The target is the DNA replication protein DnaD from Paenibacillaceae. Its binding site spans several helices and their connecting loops, mixing nonpolar patches with charged side chains.

Target sequence: MKPNDNDRKRVERALLAGMTAGTVAVPHLLLRYYHRMKLSELEVMLLIHILAFQENEKKDFPTHDEIQDRMTTPQDQVIEAIQKLVNSGVLRIEQEIDSVSDIQYERYNLRPMYEKIASCYAEDLLQKAARQAEAQRSEAQPGREKDVYSIFEAEFARPLTPMELETITSWLDRDGYKEELVLAALKEAVFAGKVHFRYVDRILLEWSRNRITTVEQAKEFTQKFRGNR

Starting minibinder, 86 residues: SEELARIIAEAREHLLRGLSRLLGDFDYRRLYDEFDEEDIASMSADEFIAYLEELRRMANSFKNPSNVAKMIKHILDWFIIQAEAL

This is the structural model for those sequences.
């Protein structure tokens, strides 16, 4: 016997309601930085629930019972965690006054949480800038530390497409060209004003057919054929 | 959008191929079949960027990265740029 159409539609409606009940956009950077903000997993879950109440249920100030109802944590621990979040400056409780009625009401403000996240992000950006400044000083010395893909991107003056990136990897891994030889071929393409992969590949193939495996050999080979200009 | 879905599909193909090569003899078509195309296709641009950044973090865990691992980092940068341009 087929399931009743009403029963099937009831199940389908319940499933759809569950799938469309909304989502909570957990800030990725909260997950990335909460350990540096000295937050426990309990405190992070508490912040996520407060965010969900505000965004999905439009409750600016859920009660402790309402919050605890969503957690496995005893209420006294929920209260203590809220107090700790407020005292540490991650969460703020604001009191609002309706300008018409003068009635006071409260809400949780998560802006301090976002401000601490931004501080962690800014610290990481400053560390990245310091490493880049150190790398620039190192680039004034012989033996710069760049990968072959970045060097190609610099000469092409654009990011390389995935297909172009795979071509470079194929030269190194499948065809077995030494990295310095691939870079020498790029240099020849730049000198010739023909900065495209087909031309670099043609140079590498020509060197391979002439048993050229070192940069010195490539230089001598190229000078013989370009010196007649 | 249609453009985002195209970018995600293109990224999936190249990343699965690159990951297959990184993991050795695995056929990239098997890795391609393991990704739920419906879940990835339903991602927002921000979710897709976060997914690509997580894959980049995994690729950066290698202490002596192979050429394939270096390539994957640049492929991820390419698709992040494409997604951000939307």
């Amino acid at each position: 016997m087929k399931p009743n159409d009403n029963d099937r539609k009831r199940v389908e409606r319940a499933l759809l309601a569950g799938m469309t009940a909304g989502t909570v956009a957990v800030p990725h950077l909260l997950l990335r930085y909460y350990h540096r903000m000295k937050l426990s997993e309990l405190e992070v879950m508490l912040l996520i629930h407060i965010l969900a109440f505000q965004e999905n249920e439009k409750k600016d100030f859920p009660t402790h019972d309402e919050i605890q109802d969503r957690m496995t944590t005893p209420q006294d621990q929920v209260i203590e965690a809220i107090q700790k979040l407020v005292n540490s400056g991650v969460l703020r409780i604001e009191q609002e006054i309706d300008s018409v009625s003068d009635i006071q009401y409260e809400r949780y403000n998560l802006r301090p949480m976002y401000e601490k996240i931004a501080s962690c992000y800014a610290e990481d950006l400053l560390q990245k800038a310091a490493r880049q400044a150190e790398a620039q000083r190192s680039e004034a010395q012989p033996g710069r530390e760049k990968d072959v893909y970045s060097i190609f991107e610099a000469e092409f003056a654009r990011p390389l497409t995935p297909m172009e990136l795979e071509t470079i990897t194929s030269w190194l891994d499948r065809d077995g060209y030494k990295e310095e030889l691939v870079l020498a071929a790029l240099k020849e393409a730049v000198f010739a004003g023909k900065v495209h992969f087909r031309y670099v590949d043609r140079i590498l193939l020509e060197w391979s057919r002439n048993r050229i495996t070192t940069v010195e050999q490539a230089k001598e080979f190229t000078q013989k054929f370009r010196g007649n200009r | 959008s249609e453009e985002l879905a195209r970018i995600i599909a293109e990224a999936r193909e190249h990343l699965l191929r690159g990951l297959s090569r990184l993991l050795g003899d695995f056929d990239y078509r098997r890795l391609y079949d393991e990704f739920d195309e419906e879940d990835i296709a339903s991602m927002s641009a921000d979710e897709f960027i976060a997914y690509l950044e997580e894959l980049r973090r995994m690729a950066n865990s290698f202490k002596n990265p192979s050429n394939v691992a270096k390539m994957i980092k640049h492929i991820l940068d390419w698709f992040i740029i494409q997604a951000e341009a939307l």

Every structure and binding outcome here is computed, not measured.

At the start, the binder's fourth helix supplies most of the interface, lying against the target's Tyr149, its Pro159 to Thr161 loop and the helix running through Pro162 to Asp173. Each variant is made from and compared with the reference, the best design so far.

## Variant 1: Glu84

The binder's Glu84, in helix 4, has no lasting target contact. How does arginine in its place change binding?

It boosts predicted binding, and the variant becomes the reference. The binder shifts position, but arginine finds no steady partner either, so contacts do not explain the gain.

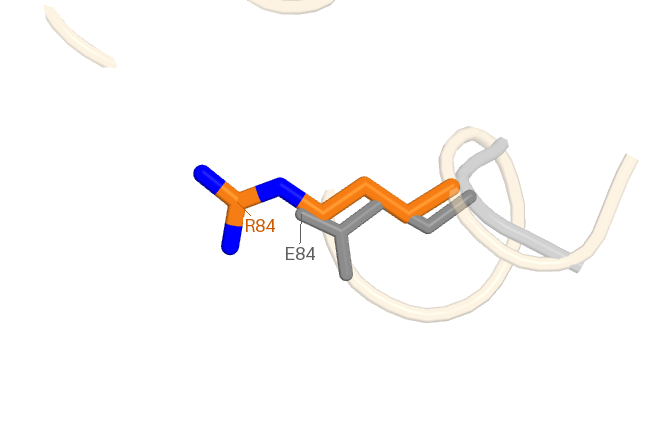
Arginine in place of Glu84, with the old side chain gray and the new orange; target residues, blue in close-ups, are too distant to appear. Only one of the repeated predictions is pictured each time, with dashes for its possible hydrogen bonds; a bond that most other predictions lack is treated as absent in the text.

## Variant 2: Arg57

The binder's Arg57, in helix 3, has no regular partner on the target. With leucine in its place, is the variant expected to keep, gain or lose binding?

It is likely to keep it, and the reference stands. In a shifted pose, leucine meets the target's Leu126 and Ala129, a nonpolar match that brings no clear benefit.

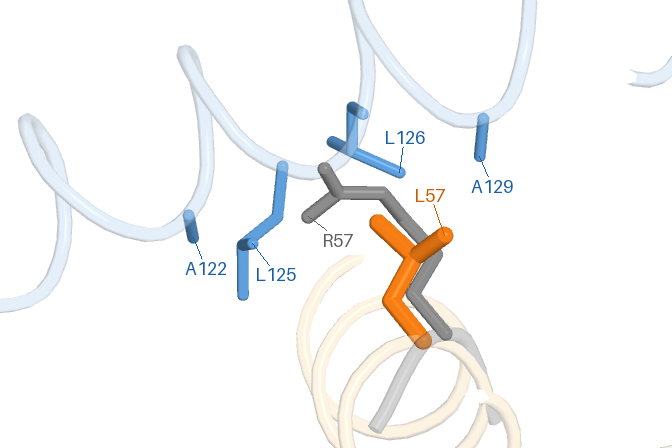
Leucine in place of Arg57, with target Ala122, Leu125, Leu126 and Ala129.

## Variant 3: Arg56 and Trp78

The binder's Arg56, in helix 3, lacks steady target contact, while Trp78, in helix 4, rests against the target's Pro159, Thr161 and Pro162. Are glutamine in place of Arg56 and tyrosine in place of Trp78 together a help, a hindrance or neither?

They are a large predicted help, and both carry forward. Gln56 remains unengaged. As the pose moves, Tyr78 lies against the target's Leu160, Thr161 and Pro162, and binder Ile75 leaves target Leu165. The smaller ring may fit this loop better, but neither replacement can be credited alone.

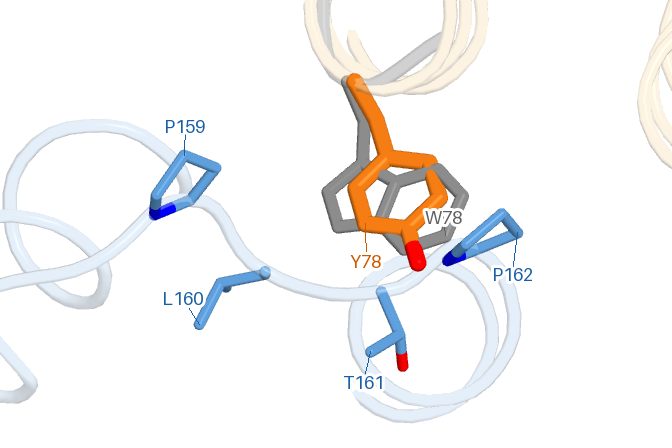
Tyrosine in place of Trp78, with target Pro159 through Pro162.

## Variant 4: His14

The binder's His14, in helix 1, leans on the target's Pro162 and Met163. With lysine in its place, is the variant a stronger or weaker binder than the reference?

It is predicted to be far weaker and is dropped. No reliable pose emerges, so its contacts are unknown. A flexible, charged chain may be a poor substitute for a ring against these nonpolar residues.

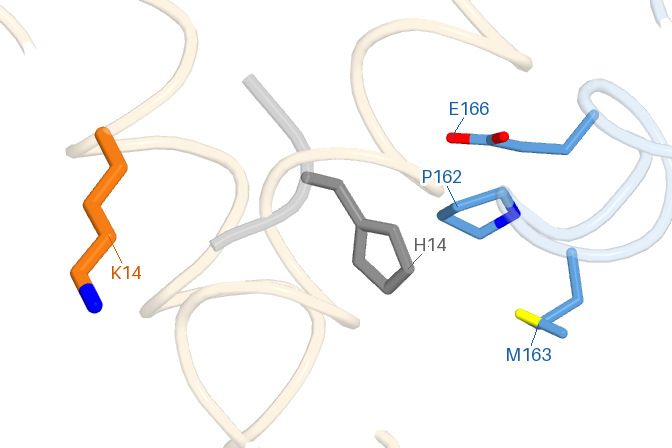
Lysine in place of His14, overlaid on the earlier pose beside target Pro162, Met163 and Glu166.

## Variant 5: Asn60

The binder's Asn60, in helix 3, makes no persistent target contact. Does glycine in its place strengthen the binder's hold?

No, modelled binding gets much weaker, and asparagine stays. The pose changes, with glycine also lacking a partner. Contacts offer no explanation, though glycine's flexibility may destabilize the helix.

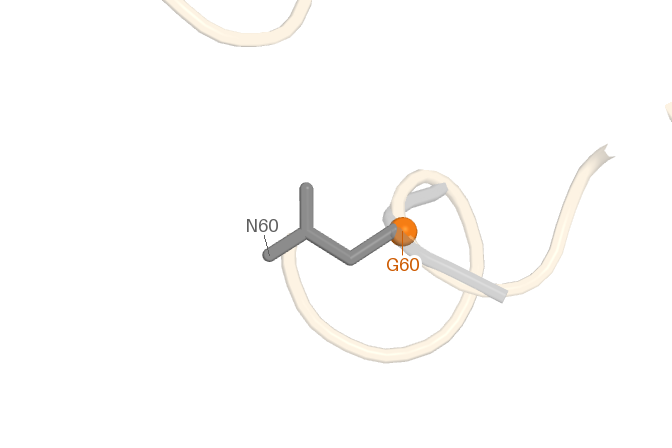
Glycine in place of Asn60, with no target residue near enough to draw.

## Variant 6: His14

The binder's His14 still sits against target Pro162 and Met163. If the binder carried isoleucine in its place, would binding get stronger?

No, it is predicted to weaken, so histidine remains. Isoleucine touches target Pro162 in an altered pose. Taken with the lysine result, this suggests that histidine's flat shape or polar ring atoms supply something that nonpolar bulk does not.

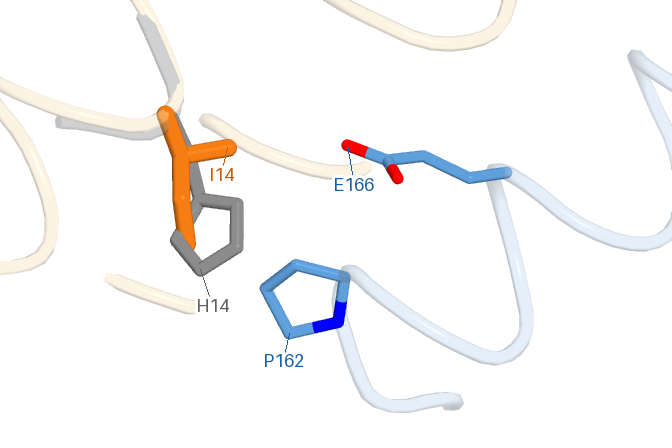
Isoleucine in place of His14, with target Pro162 and Glu166.

## Variant 7: Val68

The binder's Val68, in helix 4, only grazes the target's Thr169 and Asp173. What does lysine in its place do to binding?

It erodes computed binding and is not kept. Lysine forms a salt bridge with target Asp173, and the binder moves. Accommodating a longer, charged side chain may cost more than the bridge returns.

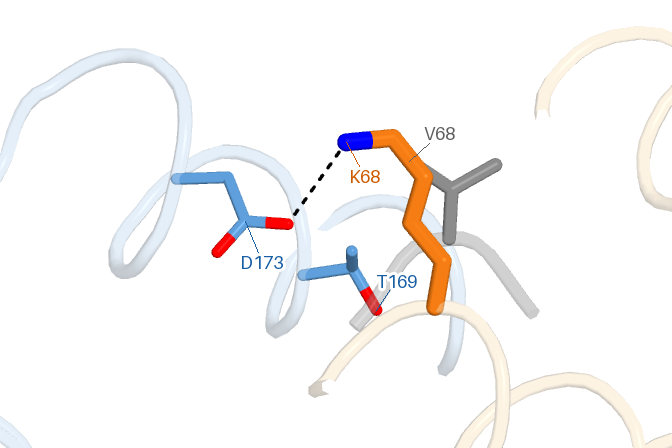
Lysine in place of Val68, with target Thr169 and Asp173.

## Variant 8: Phe26

The binder's Phe26, in helix 2, has no stable contact with the target. Should we expect lysine in its place to keep, gain or lose binding?

A gain is expected, and this variant becomes the reference. Lysine makes no stable contact either, so the cause is unclear, perhaps an effect on the binder's own surface or overall charge.

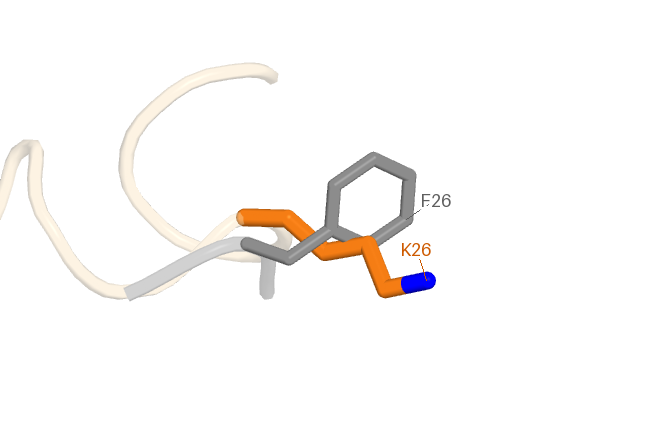
Lysine in place of Phe26, with no target residue close enough to show.

## Variant 9: Arg84

In the current reference, the binder's Arg84 hydrogen-bonds to the target's Gln136. Is isoleucine in its place a help, a hindrance or neither?

Neither, by prediction, and arginine stays. Isoleucine settles against target Ala129, while binder Asn60 gains a hydrogen bond to target Gln141. These contacts may offset the lost bond.

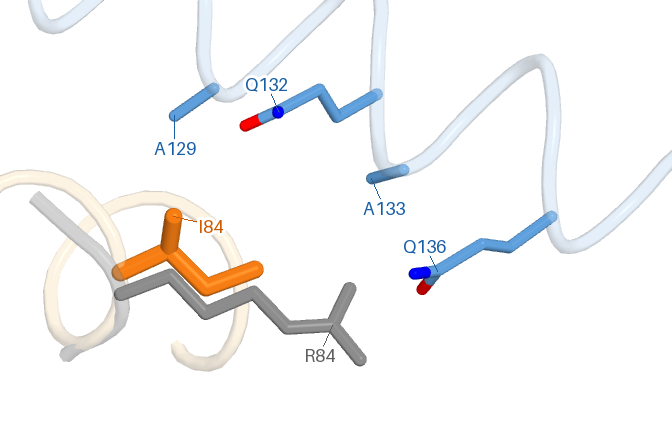
Isoleucine in place of Arg84, with target Ala129, Gln132, Ala133 and Gln136.

## Variant 10: Val68

The binder's Val68 lightly brushes target Thr169 and Asp173. Does histidine in its place make a stronger or weaker binder than the reference?

The prediction is a much weaker one, so valine is retained. Histidine brushes the same residues, leaving the loss unexplained by contacts. Since lysine also fares poorly, the position may prefer a small, nonpolar side chain.

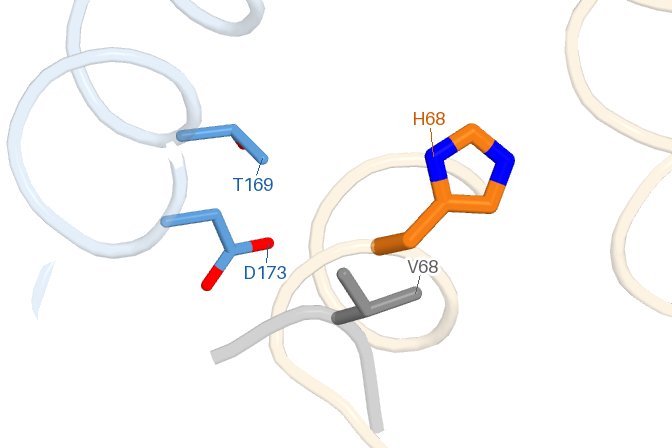
Histidine in place of Val68, with target Thr169 and Asp173.

## Variant 11: His74

The binder's His74, in helix 4, hydrogen-bonds to the target's Asp147 and nestles against it, Tyr149, Ser150 and Leu165. Does methionine in its place tighten the binder's hold?

No, predicted binding stays roughly level, and the reference is unchanged. Methionine loses the hydrogen bond but keeps target Tyr149 and Leu165 and reaches Arg137. The shared packing may matter more than the bond.

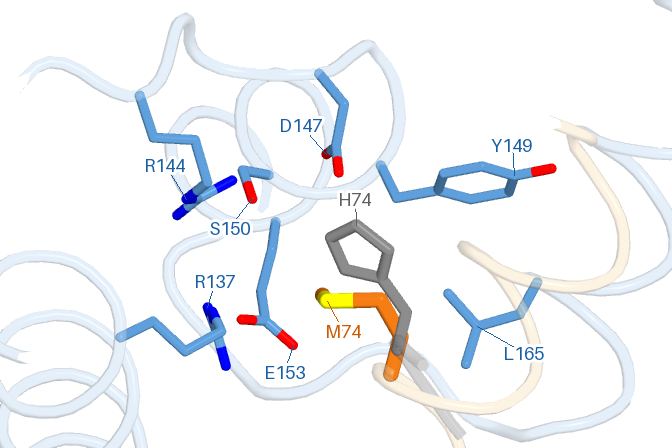
Methionine in place of His74, with target residues including Arg137, Asp147, Tyr149 and Leu165.

## Variant 12: Asp77

The binder's Asp77, in helix 4, lies against the target's Arg137 and forms a salt bridge with it. Would binding get stronger with tyrosine in its place?

No, it is expected to stay about the same, and aspartate remains. The binder repositions, with tyrosine against target Pro142, Glu153 and Pro159. Binder His74 adds contact with target Glu153, and binder Ile75 regains target Leu165. The wider packing plausibly compensates for the salt bridge.

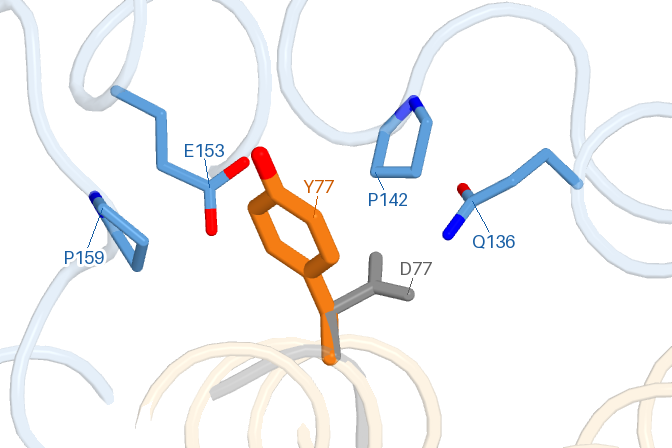
Tyrosine in place of Asp77, with target Gln136, Pro142, Glu153 and Pro159.

## Variant 13: Arg84

The binder's Arg84 retains its hydrogen bond to target Gln136. How does leucine in its place affect binding?

It leaves modelled binding about as it is and is not adopted. Leucine merely skims target Ala129 and Gln132. As with isoleucine, the hydrogen bond appears dispensable.

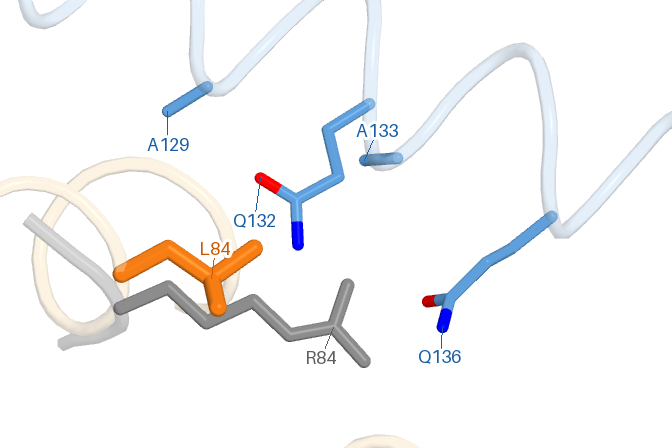
Leucine in place of Arg84, with target Ala129, Gln132, Ala133 and Gln136.

## Variant 14: Arg21 and Tyr78

The binder's Arg21, in helix 1, just reaches target Thr169, while its Tyr78 covers target Leu160, Thr161 and Pro162. With lysine in place of Arg21 and threonine in place of Tyr78, is the variant likely to keep, gain or lose binding?

A large loss is predicted, and neither replacement is kept. The binder cannot be placed with confidence. Threonine may be too small to cover the loop as a ring does, though lysine could share the blame.

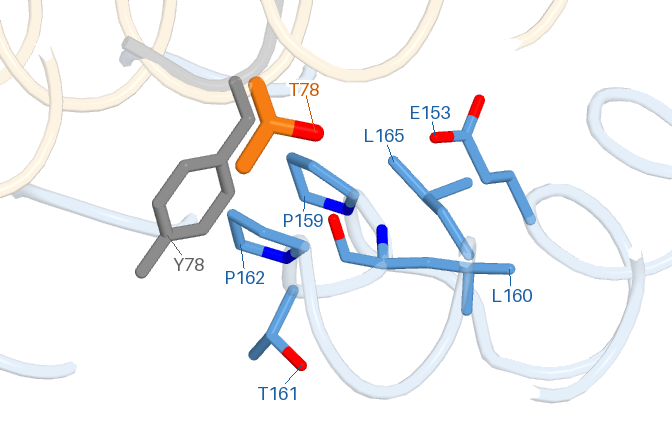
Threonine in place of Tyr78, overlaid on the earlier pose beside target residues including Pro159 through Pro162.

## Variant 15: Asp46

The binder's Asp46, in helix 3, has no consistent target contact. Does glutamate in its place help, hinder or do neither?

Neither, in the prediction, so the reference stands. Glutamate is likewise unengaged, and keeping the same charge away from the interface probably changes little.

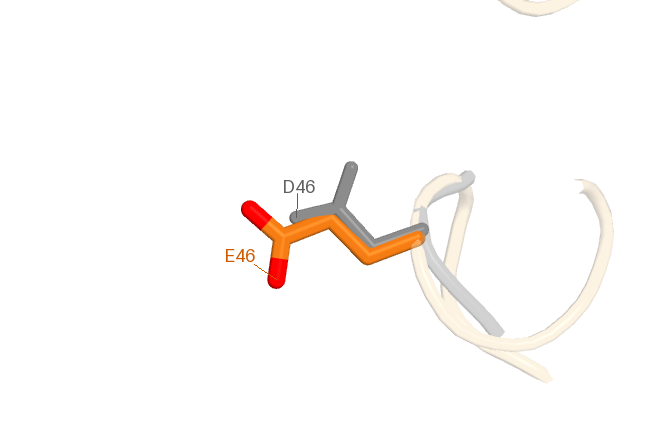
Glutamate in place of Asp46, with no target residue within drawing range.

## The resulting design

The best design is variant 8, predicted to bind far better than the start and modelled with a confident interface. It carries lysine in place of Phe26, glutamine in place of Arg56, tyrosine in place of Trp78 and arginine in place of Glu84.

Final sequence: SEELARIIAEAREHLLRGLSRLLGDKDYRRLYDEFDEEDIASMSADEFIAYLEELQRMANSFKNPSNVAKMIKHILDYFIIQARAL

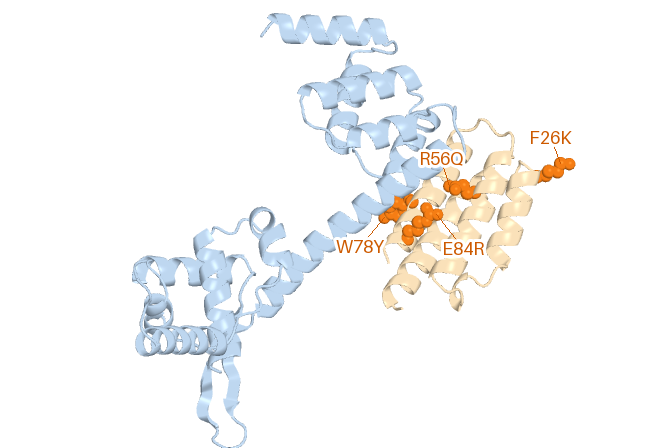
The final complex, with the target pale blue, the binder pale orange and side chains that differ from the start as orange spheres.

The predictions favor an interface carried by binder helix 4. Its Asn67 hydrogen-bonds to target Tyr149 and Asp173, its Lys70 and Met71 lie against target Tyr149, its Ile75 and Phe79 cover target Pro162, and its Ile81 meets target Ala129, Ala130, Ala133 and Pro159. These positions are never varied, so the case for a polar anchor beside largely nonpolar packing rests on the modelled structure alone.

Among the binder positions tested, the predictions favor histidine at 14, small nonpolar valine at 68 and an aromatic ring at 78, although tyrosine's advantage is seen only alongside Gln56. They also prefer lysine to phenylalanine at 26 and arginine to glutamate at 84, where isoleucine and leucine do about as well as arginine. Position 74 tolerates methionine, and 77 tolerates tyrosine.

They disfavor lysine or isoleucine at 14, glycine at 60, lysine or histidine at 68, and threonine at 78 paired with lysine at 21. A new contact, even a salt bridge, is not enough by itself to improve predicted binding to this target.